Nanobody design against a Pseudomonas peptidase inhibitor I78 family protein

This site posed a mixed chemical problem. A helix, a loop and neighbouring strands offered hydrophobic side chains alongside acidic ones and exposed backbone, so a binder had to cover greasy surface without stranding polar groups. The target was a peptidase inhibitor I78 family protein from Pseudomonas, possibly a single domain of it. Every structure and outcome here reflects how a prediction model saw the interface, and none was measured in a laboratory.

Target sequence: MDRLTDEQVIDDFQHIIGQKYSQAILHEVQQESGRPVRAGHYGTTDYCPERINLEMDDQDAITGITFG

Starting nanobody: QVQLQESGGGLVQAGGSLRLSCAASGSNFRVLRMGWYRQAPGKEREQVAGIDSDGGTIYADSVKGRFTISRDNDTVYLQMNSLKPEDTAVYYCAALAVTLGGGRRLYSYWGQGTQVTVSS

Structure prediction before any mutation:
């Protein structure tokens, strides 16, 4: 199965914005997109173009989806 | 970044009308959805209305028939008719937007809120 593009990920997963993060959400995004997923408040300097990043606030609500 | 600015709140008598506006601004962004939320003191924030880029709308049951959301590009409006004291709250504009500089980033953005007070 082909990996989803950044636009397809946005289209398919924009509904998770506002939900509380869980490992189930991370697993679903990874499985459906075919891409590695990272979640958290990371200030990492690495760049991984295929990776999906789930961004969260202080209360673990998902506030964004970024790539790289 | 995308910034949202609400306007149009104020004090109005029951039965009256107000029109709220919210403009999104920033560089190199595309708004997918916009909406209005409200929060009364001691209560949880609730969605009042939402509108997508295709013009599809949703409304809370408590405001159907009285409130109308509309959108012109990156500005969203909420026409509030037949206002009731129960509508008193801080009203927040919200947007789900993609910024395109350097890479795609999807975020929810929120305004600072505008007070609506409906007196009996």
């Amino acid at each position: 199965m082909d990996r989803l593009t950044d636009e397809q990920v946005i289209d398919d997963f924009q509904h998770i914005i506002g939900q509380k993060y869980s490992q189930a959400i991370l697993h679903e995004v990874q499985q459906e997109s075919g891409r590695p997923v990272r979640a958290g408040h990371y200030g990492t300097t690495d760049y991984c173009p295929e990776r999906i990043n789930l961004e969260m606030d202080d209360q673990d609500a998902i506030t964004g989806i970024t790539f790289g | 970044q995308v910034q949202l600015q609400e306007s149009g709140g104020g004090l109005v008598q029951a039965g009256g009308s107000l029109r709220l506006s919210c403009a999104a601004s920033g560089s190199n962004f595309r708004v997918l959805r916009m909406g209005w939320y409200r929060q009364a003191p001691g209560k949880e924030r609730e969605q009042v209305a939402g509108i997508d880029s295709d013009g599809g709308t949703i409304y809370a049951d408590s405001v159907k028939g009285r409130f109308t959301i509309s959108r012109d590009n990156d500005t969203v409006y909420l026409q509030m008719n037949s206002l009731k004291p129960e509508d008193t709250a801080v009203y927040y504009c919200a947007a789900l937007a993609v910024t395109l500089g350097g890479g795609r980033r999807l975020y929810s953005y929120w305004g600072q809120g505008t007070q609506v007070t409906v007196s009996s």

Residues are numbered sequentially along each chain, not by an antibody scheme. In the starting model, the nanobody's CDR3 loop lay across the target's helix and strands, while CDR1 reached Glu7 and Gln14 on the helix. Each round mutated the incumbent, the best nanobody so far.

1. Lysine in place of Arg30 in CDR1, with alanine in place of Leu106 and threonine in place of Ser108 in CDR3, made the modelled interaction much weaker. Arg30 had formed a salt bridge with target Glu7, and Ser108 a backbone hydrogen bond with target Thr63. Leu106 had nestled against the target's Ile10, Gln14, Ile17 and Ile65, also pairing backbones with Ile65. The variant could not be placed reliably, and the loss could not be assigned to any one mutation.

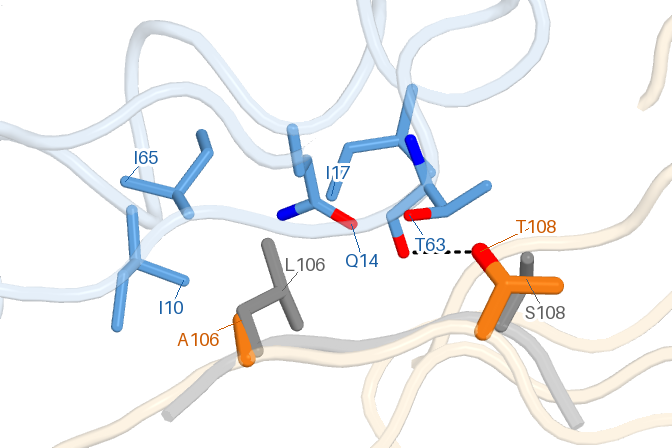
Alanine in place of Leu106 and threonine in place of Ser108 near Ile10, Gln14, Ile17, Thr63 and Ile65, with old side chains gray, new ones orange and target residues blue. The close-ups each come from a single predicted structure, whose polar contacts are dashed; some don't hold up in repeat predictions, and the text doesn't count them.

2. Threonine in place of Gly103 in CDR3 left predicted affinity about level. Glycine had no persistent contact, and threonine only grazed target Tyr47 and Phe67, apparently too lightly to matter. The starting design remained the incumbent.

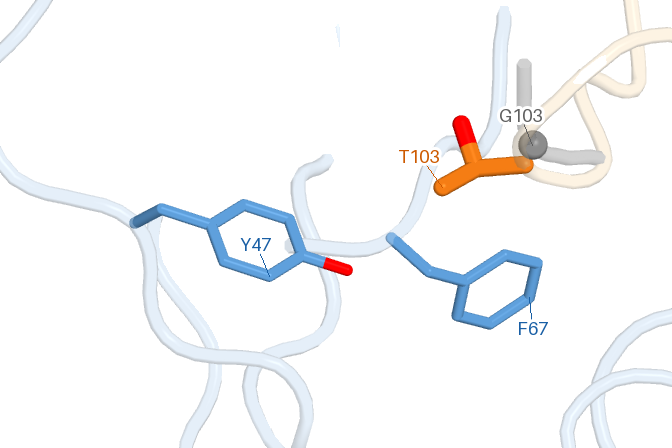
Threonine in place of Gly103, with target Tyr47 and Phe67.

3. With leucine in place of Ser108, the modelled interaction was essentially unchanged. The backbone hydrogen bond to target Thr63 survived, and the larger side chain now rested against target Ile17. That hydrophobic contact brought no clear gain, so serine stayed.

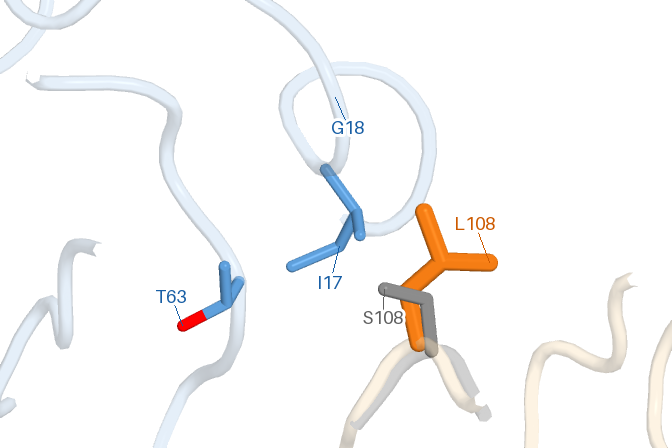
Leucine in place of Ser108, with target Ile17, Gly18 and Thr63.

4. Aspartate in place of Tyr107 in CDR3 was predicted to impair binding and was dropped. Tyrosine had hydrogen-bonded to target Glu55 and lain against Glu55, Gly64 and Thr66 on the strands. The variant had no dependable pose, plausibly because aspartate brought a negative charge near the target's own carboxylate.

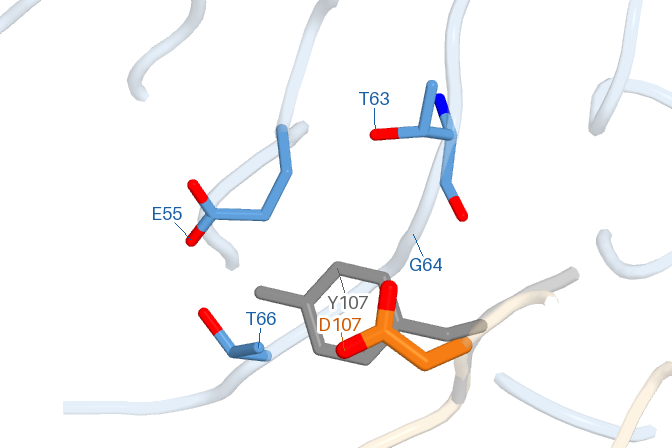
Aspartate in place of Tyr107, with target Glu55, Gly64 and Thr66.

5. Lysine in place of Leu106 lowered predicted affinity sharply. The model no longer settled on an arrangement for the complex. Leucine had sat among the target's isoleucines, where a charged amine would probably lose water without finding a compensating partner.

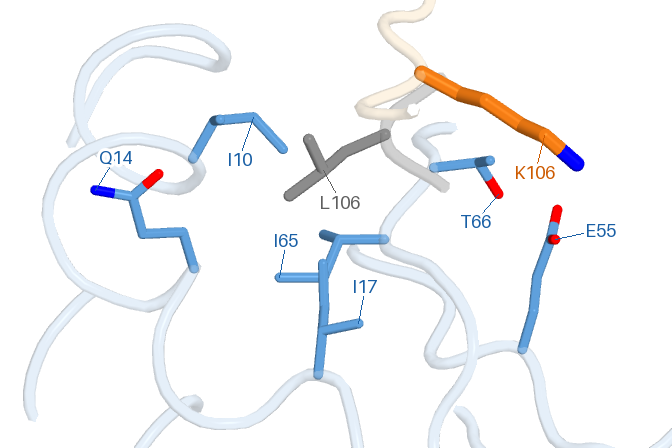
Lysine in place of Leu106, with target Ile10, Gln14, Ile17 and Ile65.

6. Histidine in place of Arg33 in CDR1, with asparagine in place of Arg104 and glutamine in place of Leu106 in CDR3, left the modelled interaction far weaker. Arg33 had hydrogen-bonded to target Gln14. Arg104 had formed a salt bridge with target Glu7 while leaning on Glu7, Ile10 and Phe67. No trustworthy pose emerged, and the effects of losing both arginines and the leucine could not be separated.

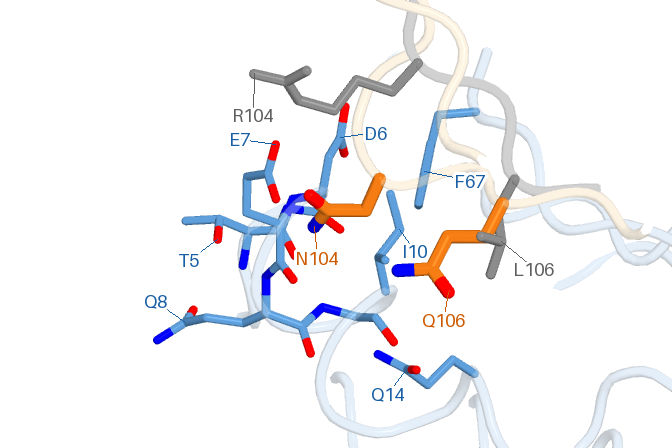
Glutamine in place of Leu106 and asparagine in place of Arg104, overlaid on the incumbent's pose near target Glu7, Ile10, Gln14 and Phe67.

7. Asparagine in place of Arg30, threonine in place of Leu32 and phenylalanine in place of Leu106 were together predicted to impair binding severely. Leu32, in CDR1, had only brushed target Ile10 and Gln14, whereas Arg30 had supplied a salt bridge and Leu106 extensive packing. The variant's placement was too uncertain to show which change mattered.

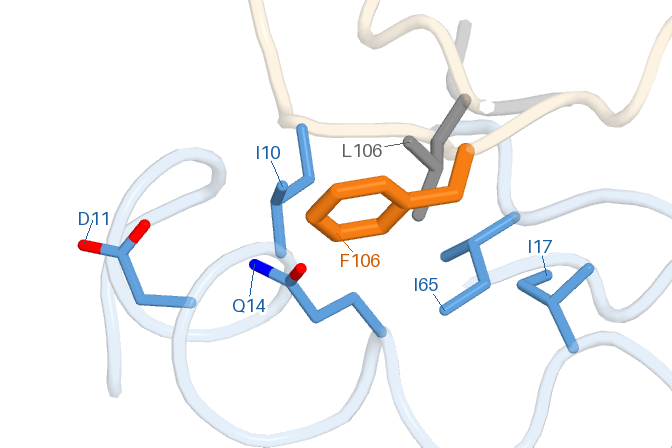
Phenylalanine in place of Leu106, overlaid on the incumbent's pose near target Ile10, Gln14, Ile17 and Ile65.

8. Isoleucine in place of Leu106 gave much lower predicted affinity, and no reliable pose. Isoleucine matches leucine in size and greasiness but branches closer to the backbone. The result suggested that the space between target Ile10, Ile17 and Ile65 was sensitive to shape as well as polarity.

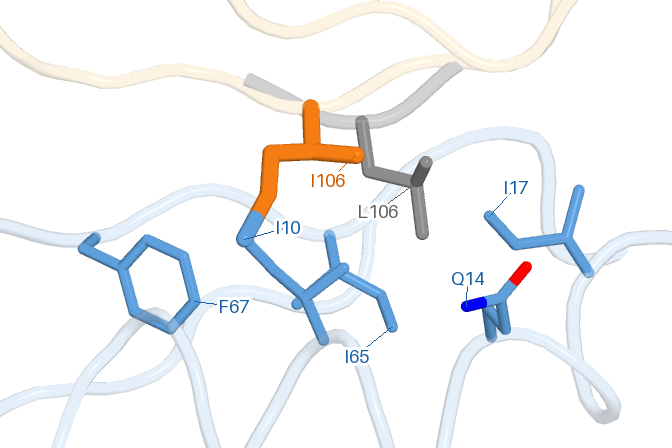
Isoleucine in place of Leu106, with target Ile10, Gln14, Ile17 and Ile65.

9. Phenylalanine in place of Leu106, this time alone, greatly weakened the modelled interaction. Again the complex was poorly defined. This mutation was thus sufficient for a loss like that of round 7, perhaps because a flat, rigid ring could not fit where leucine had.

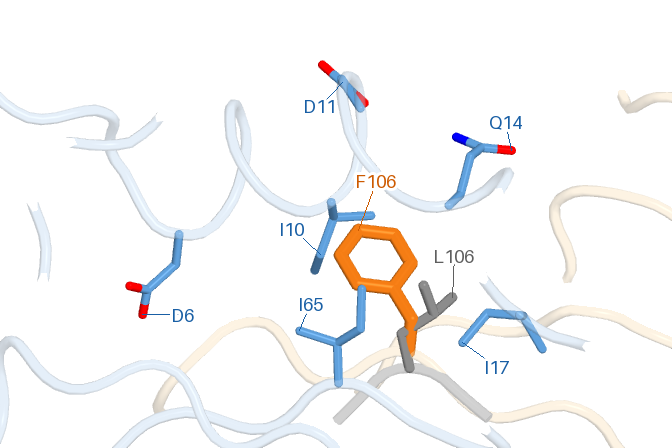
Phenylalanine in place of Leu106 as a single mutation, overlaid on the incumbent's pose beside target Ile10, Ile17 and Ile65.

10. With tryptophan in place of Leu106, predicted affinity fell steeply. Leucine's contacts gave way to an uncertain placement, consistent with a bulky ring crowding the space between the target's helix and strand. The incumbent was still the starting design.

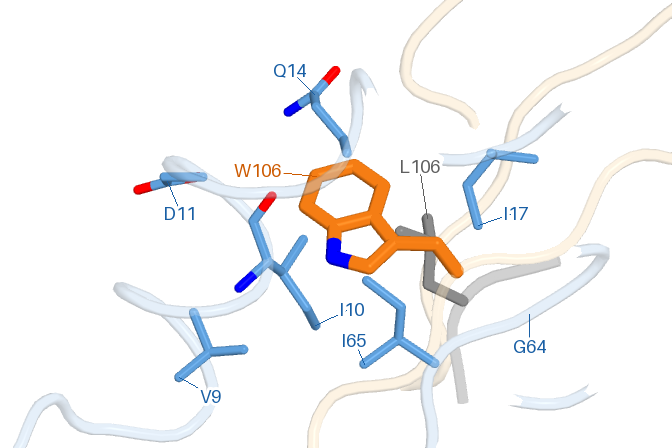
Tryptophan in place of Leu106, overlaid on the incumbent's pose near target Ile10, Gln14, Ile17 and Ile65.

11. Arginine in place of Tyr107 made the modelled interaction stronger, and this variant became the incumbent. Tyrosine's hydrogen bond and packing were exchanged for a salt bridge with target Glu55. Read with the aspartate result, this suggested that complementing the charge of Glu55 was worth more than covering the strands with a ring.

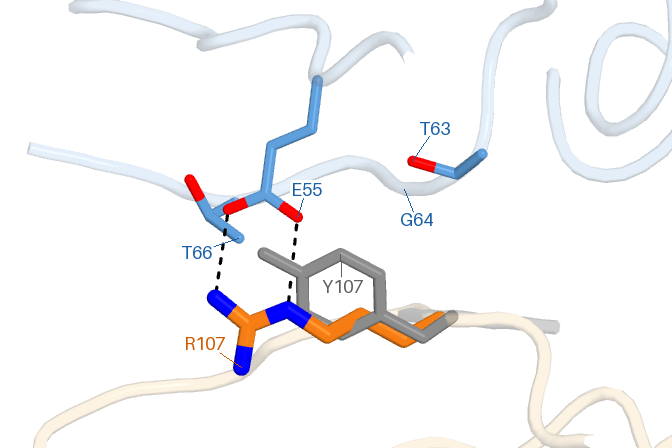
Arginine in place of Tyr107, with target Glu55, Gly64 and Thr66.

12. Leucine in place of Ser108, now alongside Arg107, raised predicted affinity and was carried forward. As in round 3, leucine met target Ile17 and kept the backbone bond to target Thr63. The nanobody's Arg33 also regained its hydrogen bond to target Gln14. The same mutation had been neutral beside Tyr107, so its value seemed to depend on its neighbour.

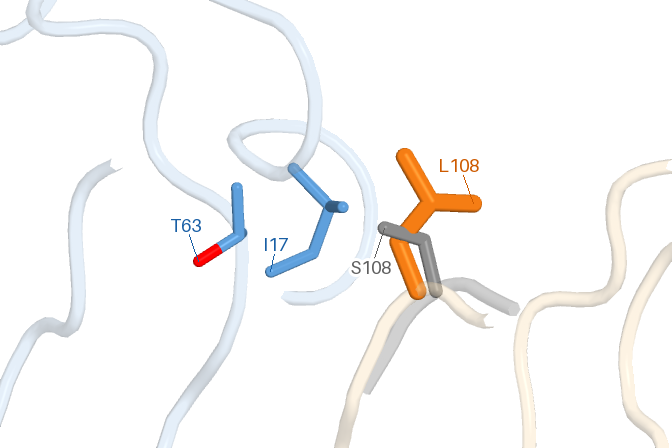
Leucine in place of Ser108, with target Ile17 and Thr63.

13. Valine in place of Leu106 was predicted to impair binding heavily. Valine kept the backbone bond to target Ile65 and still touched Ile10, Ile17 and Ile65, but no longer reached Gln14. The nanobody's Leu96 picked up contact with target Gln14, while its Val98 lost target Ile10. The shorter side chain probably underfilled the space and shifted the loop, and leucine was retained.

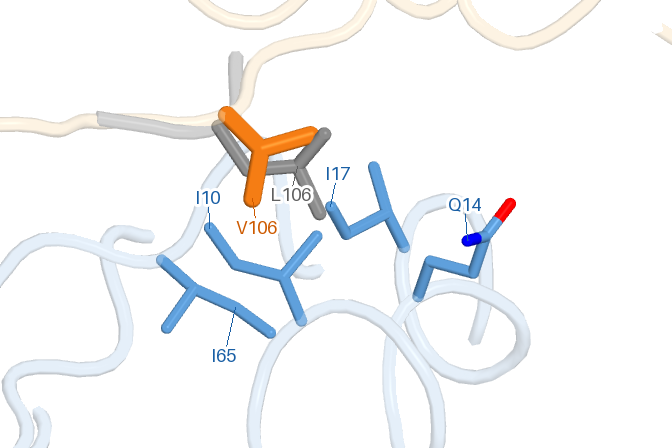
Valine in place of Leu106, with target Ile10, Gln14, Ile17 and Ile65.

14. With asparagine in place of Arg33, the modelled interaction got weaker, so arginine stayed. The hydrogen bond to target Gln14 dwindled to a glancing contact. Asparagine can also donate hydrogen bonds, but it was probably too short to span this gap.

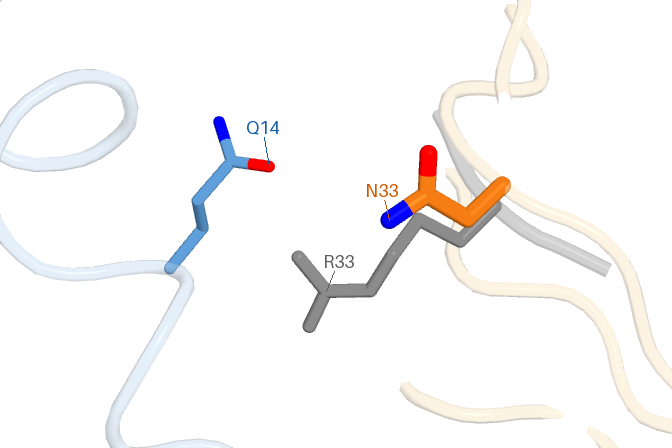
Asparagine in place of Arg33, with target Gln14.

15. Threonine in place of Arg33, asparagine in place of Arg104 and tryptophan in place of Leu108 produced far lower predicted affinity. In the incumbent, Arg104 had lain against target Asp6, Ile10 and Phe67 and paired with Glu7, while Arg33 reached target Gln14 and Leu108 target Ile17. The variant had no credible pose. Shortening residue 33 had been costly in round 14, but any of these mutations could have contributed.

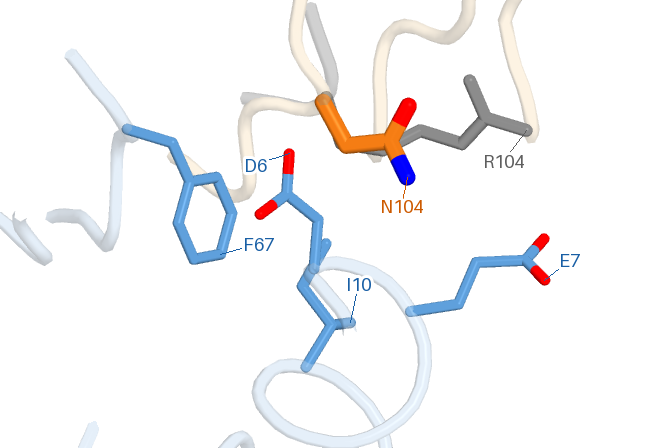
Asparagine in place of Arg104, with target Asp6, Glu7, Ile10 and Phe67.

16. Proline in place of Leu96, glycine in place of Arg105 and isoleucine in place of Leu106, all in CDR3, weakened the modelled interaction and were discarded. Leu96's packing on target Ile17 and Arg105's on target Thr66 faded to light contacts. Ile106 kept leucine's partners, yet the nanobody's Arg30 and Arg33 lost their bonds to the helix, and Arg104 left target Ile10. The contacts did not explain why this combination fared less badly than isoleucine alone had in the starting design.

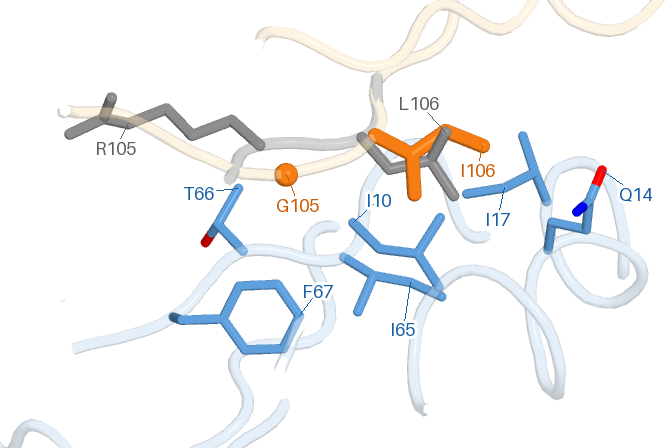
Isoleucine in place of Leu106 and glycine in place of Arg105, with target Ile10, Ile17, Ile65 and Thr66.

17. Asparagine in place of Ile58 in CDR2, leucine in place of Arg104 and glutamate in place of Arg105 were predicted to improve binding, and all were kept. Residue 58 had no lasting target contact before or after. Leu104 gave up the salt bridge and the contact with target Phe67, settling against Asp6, Glu7 and Ile10 on the helix. Glu105 lay on target Thr66, as arginine had. Hydrophobic cover for the helix may have helped, but no mutation was tested alone.

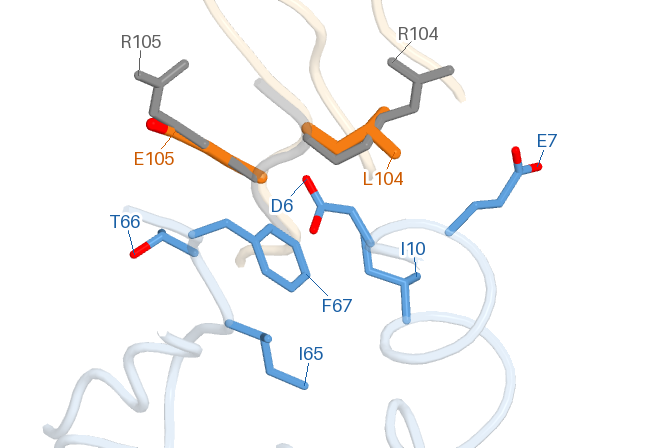
Leucine in place of Arg104 and glutamate in place of Arg105, with target Asp6, Glu7, Ile10 and Thr66.

The round 17 design was the best overall, differing from the start by Asn58, Leu104, Glu105, Arg107 and Leu108. Its predicted affinity was far higher than the starting nanobody's, although confidence in the modelled interface was only moderate.

Final nanobody: QVQLQESGGGLVQAGGSLRLSCAASGSNFRVLRMGWYRQAPGKEREQVAGIDSDGGTNYADSVKGRFTISRDNDTVYLQMNSLKPEDTAVYYCAALAVTLGGGLELRLYWGQGTQVTVSS

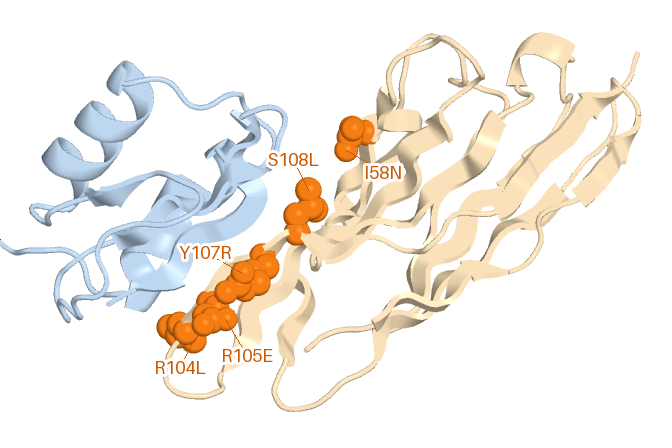
The whole final complex, with the target pale blue, the nanobody pale orange and side chains that differ from the start as orange spheres.

The predictions favored a binder anchored by Leu106 among the target's Ile10, Gln14, Ile17 and Ile65, with backbone hydrogen bonds from binder positions 106 and 108 to target Ile65 and Thr63. Around that anchor, they favored arginine at 107 opposite target Glu55, leucine at 108 against target Ile17 once Arg107 was present, and a long donor such as Arg33 for target Gln14. Binder Leu96 and Val98 supplied further hydrophobic cover for target Ile17 and Ile10. Binder positions 104 and 105 accepted leucine and glutamate as part of a combined change, and the final model needed no salt bridge to target Glu7. The changes to avoid were an acid at 107, a short side chain at 33 and, above all, a smaller, charged, aromatic or differently branched residue at 106.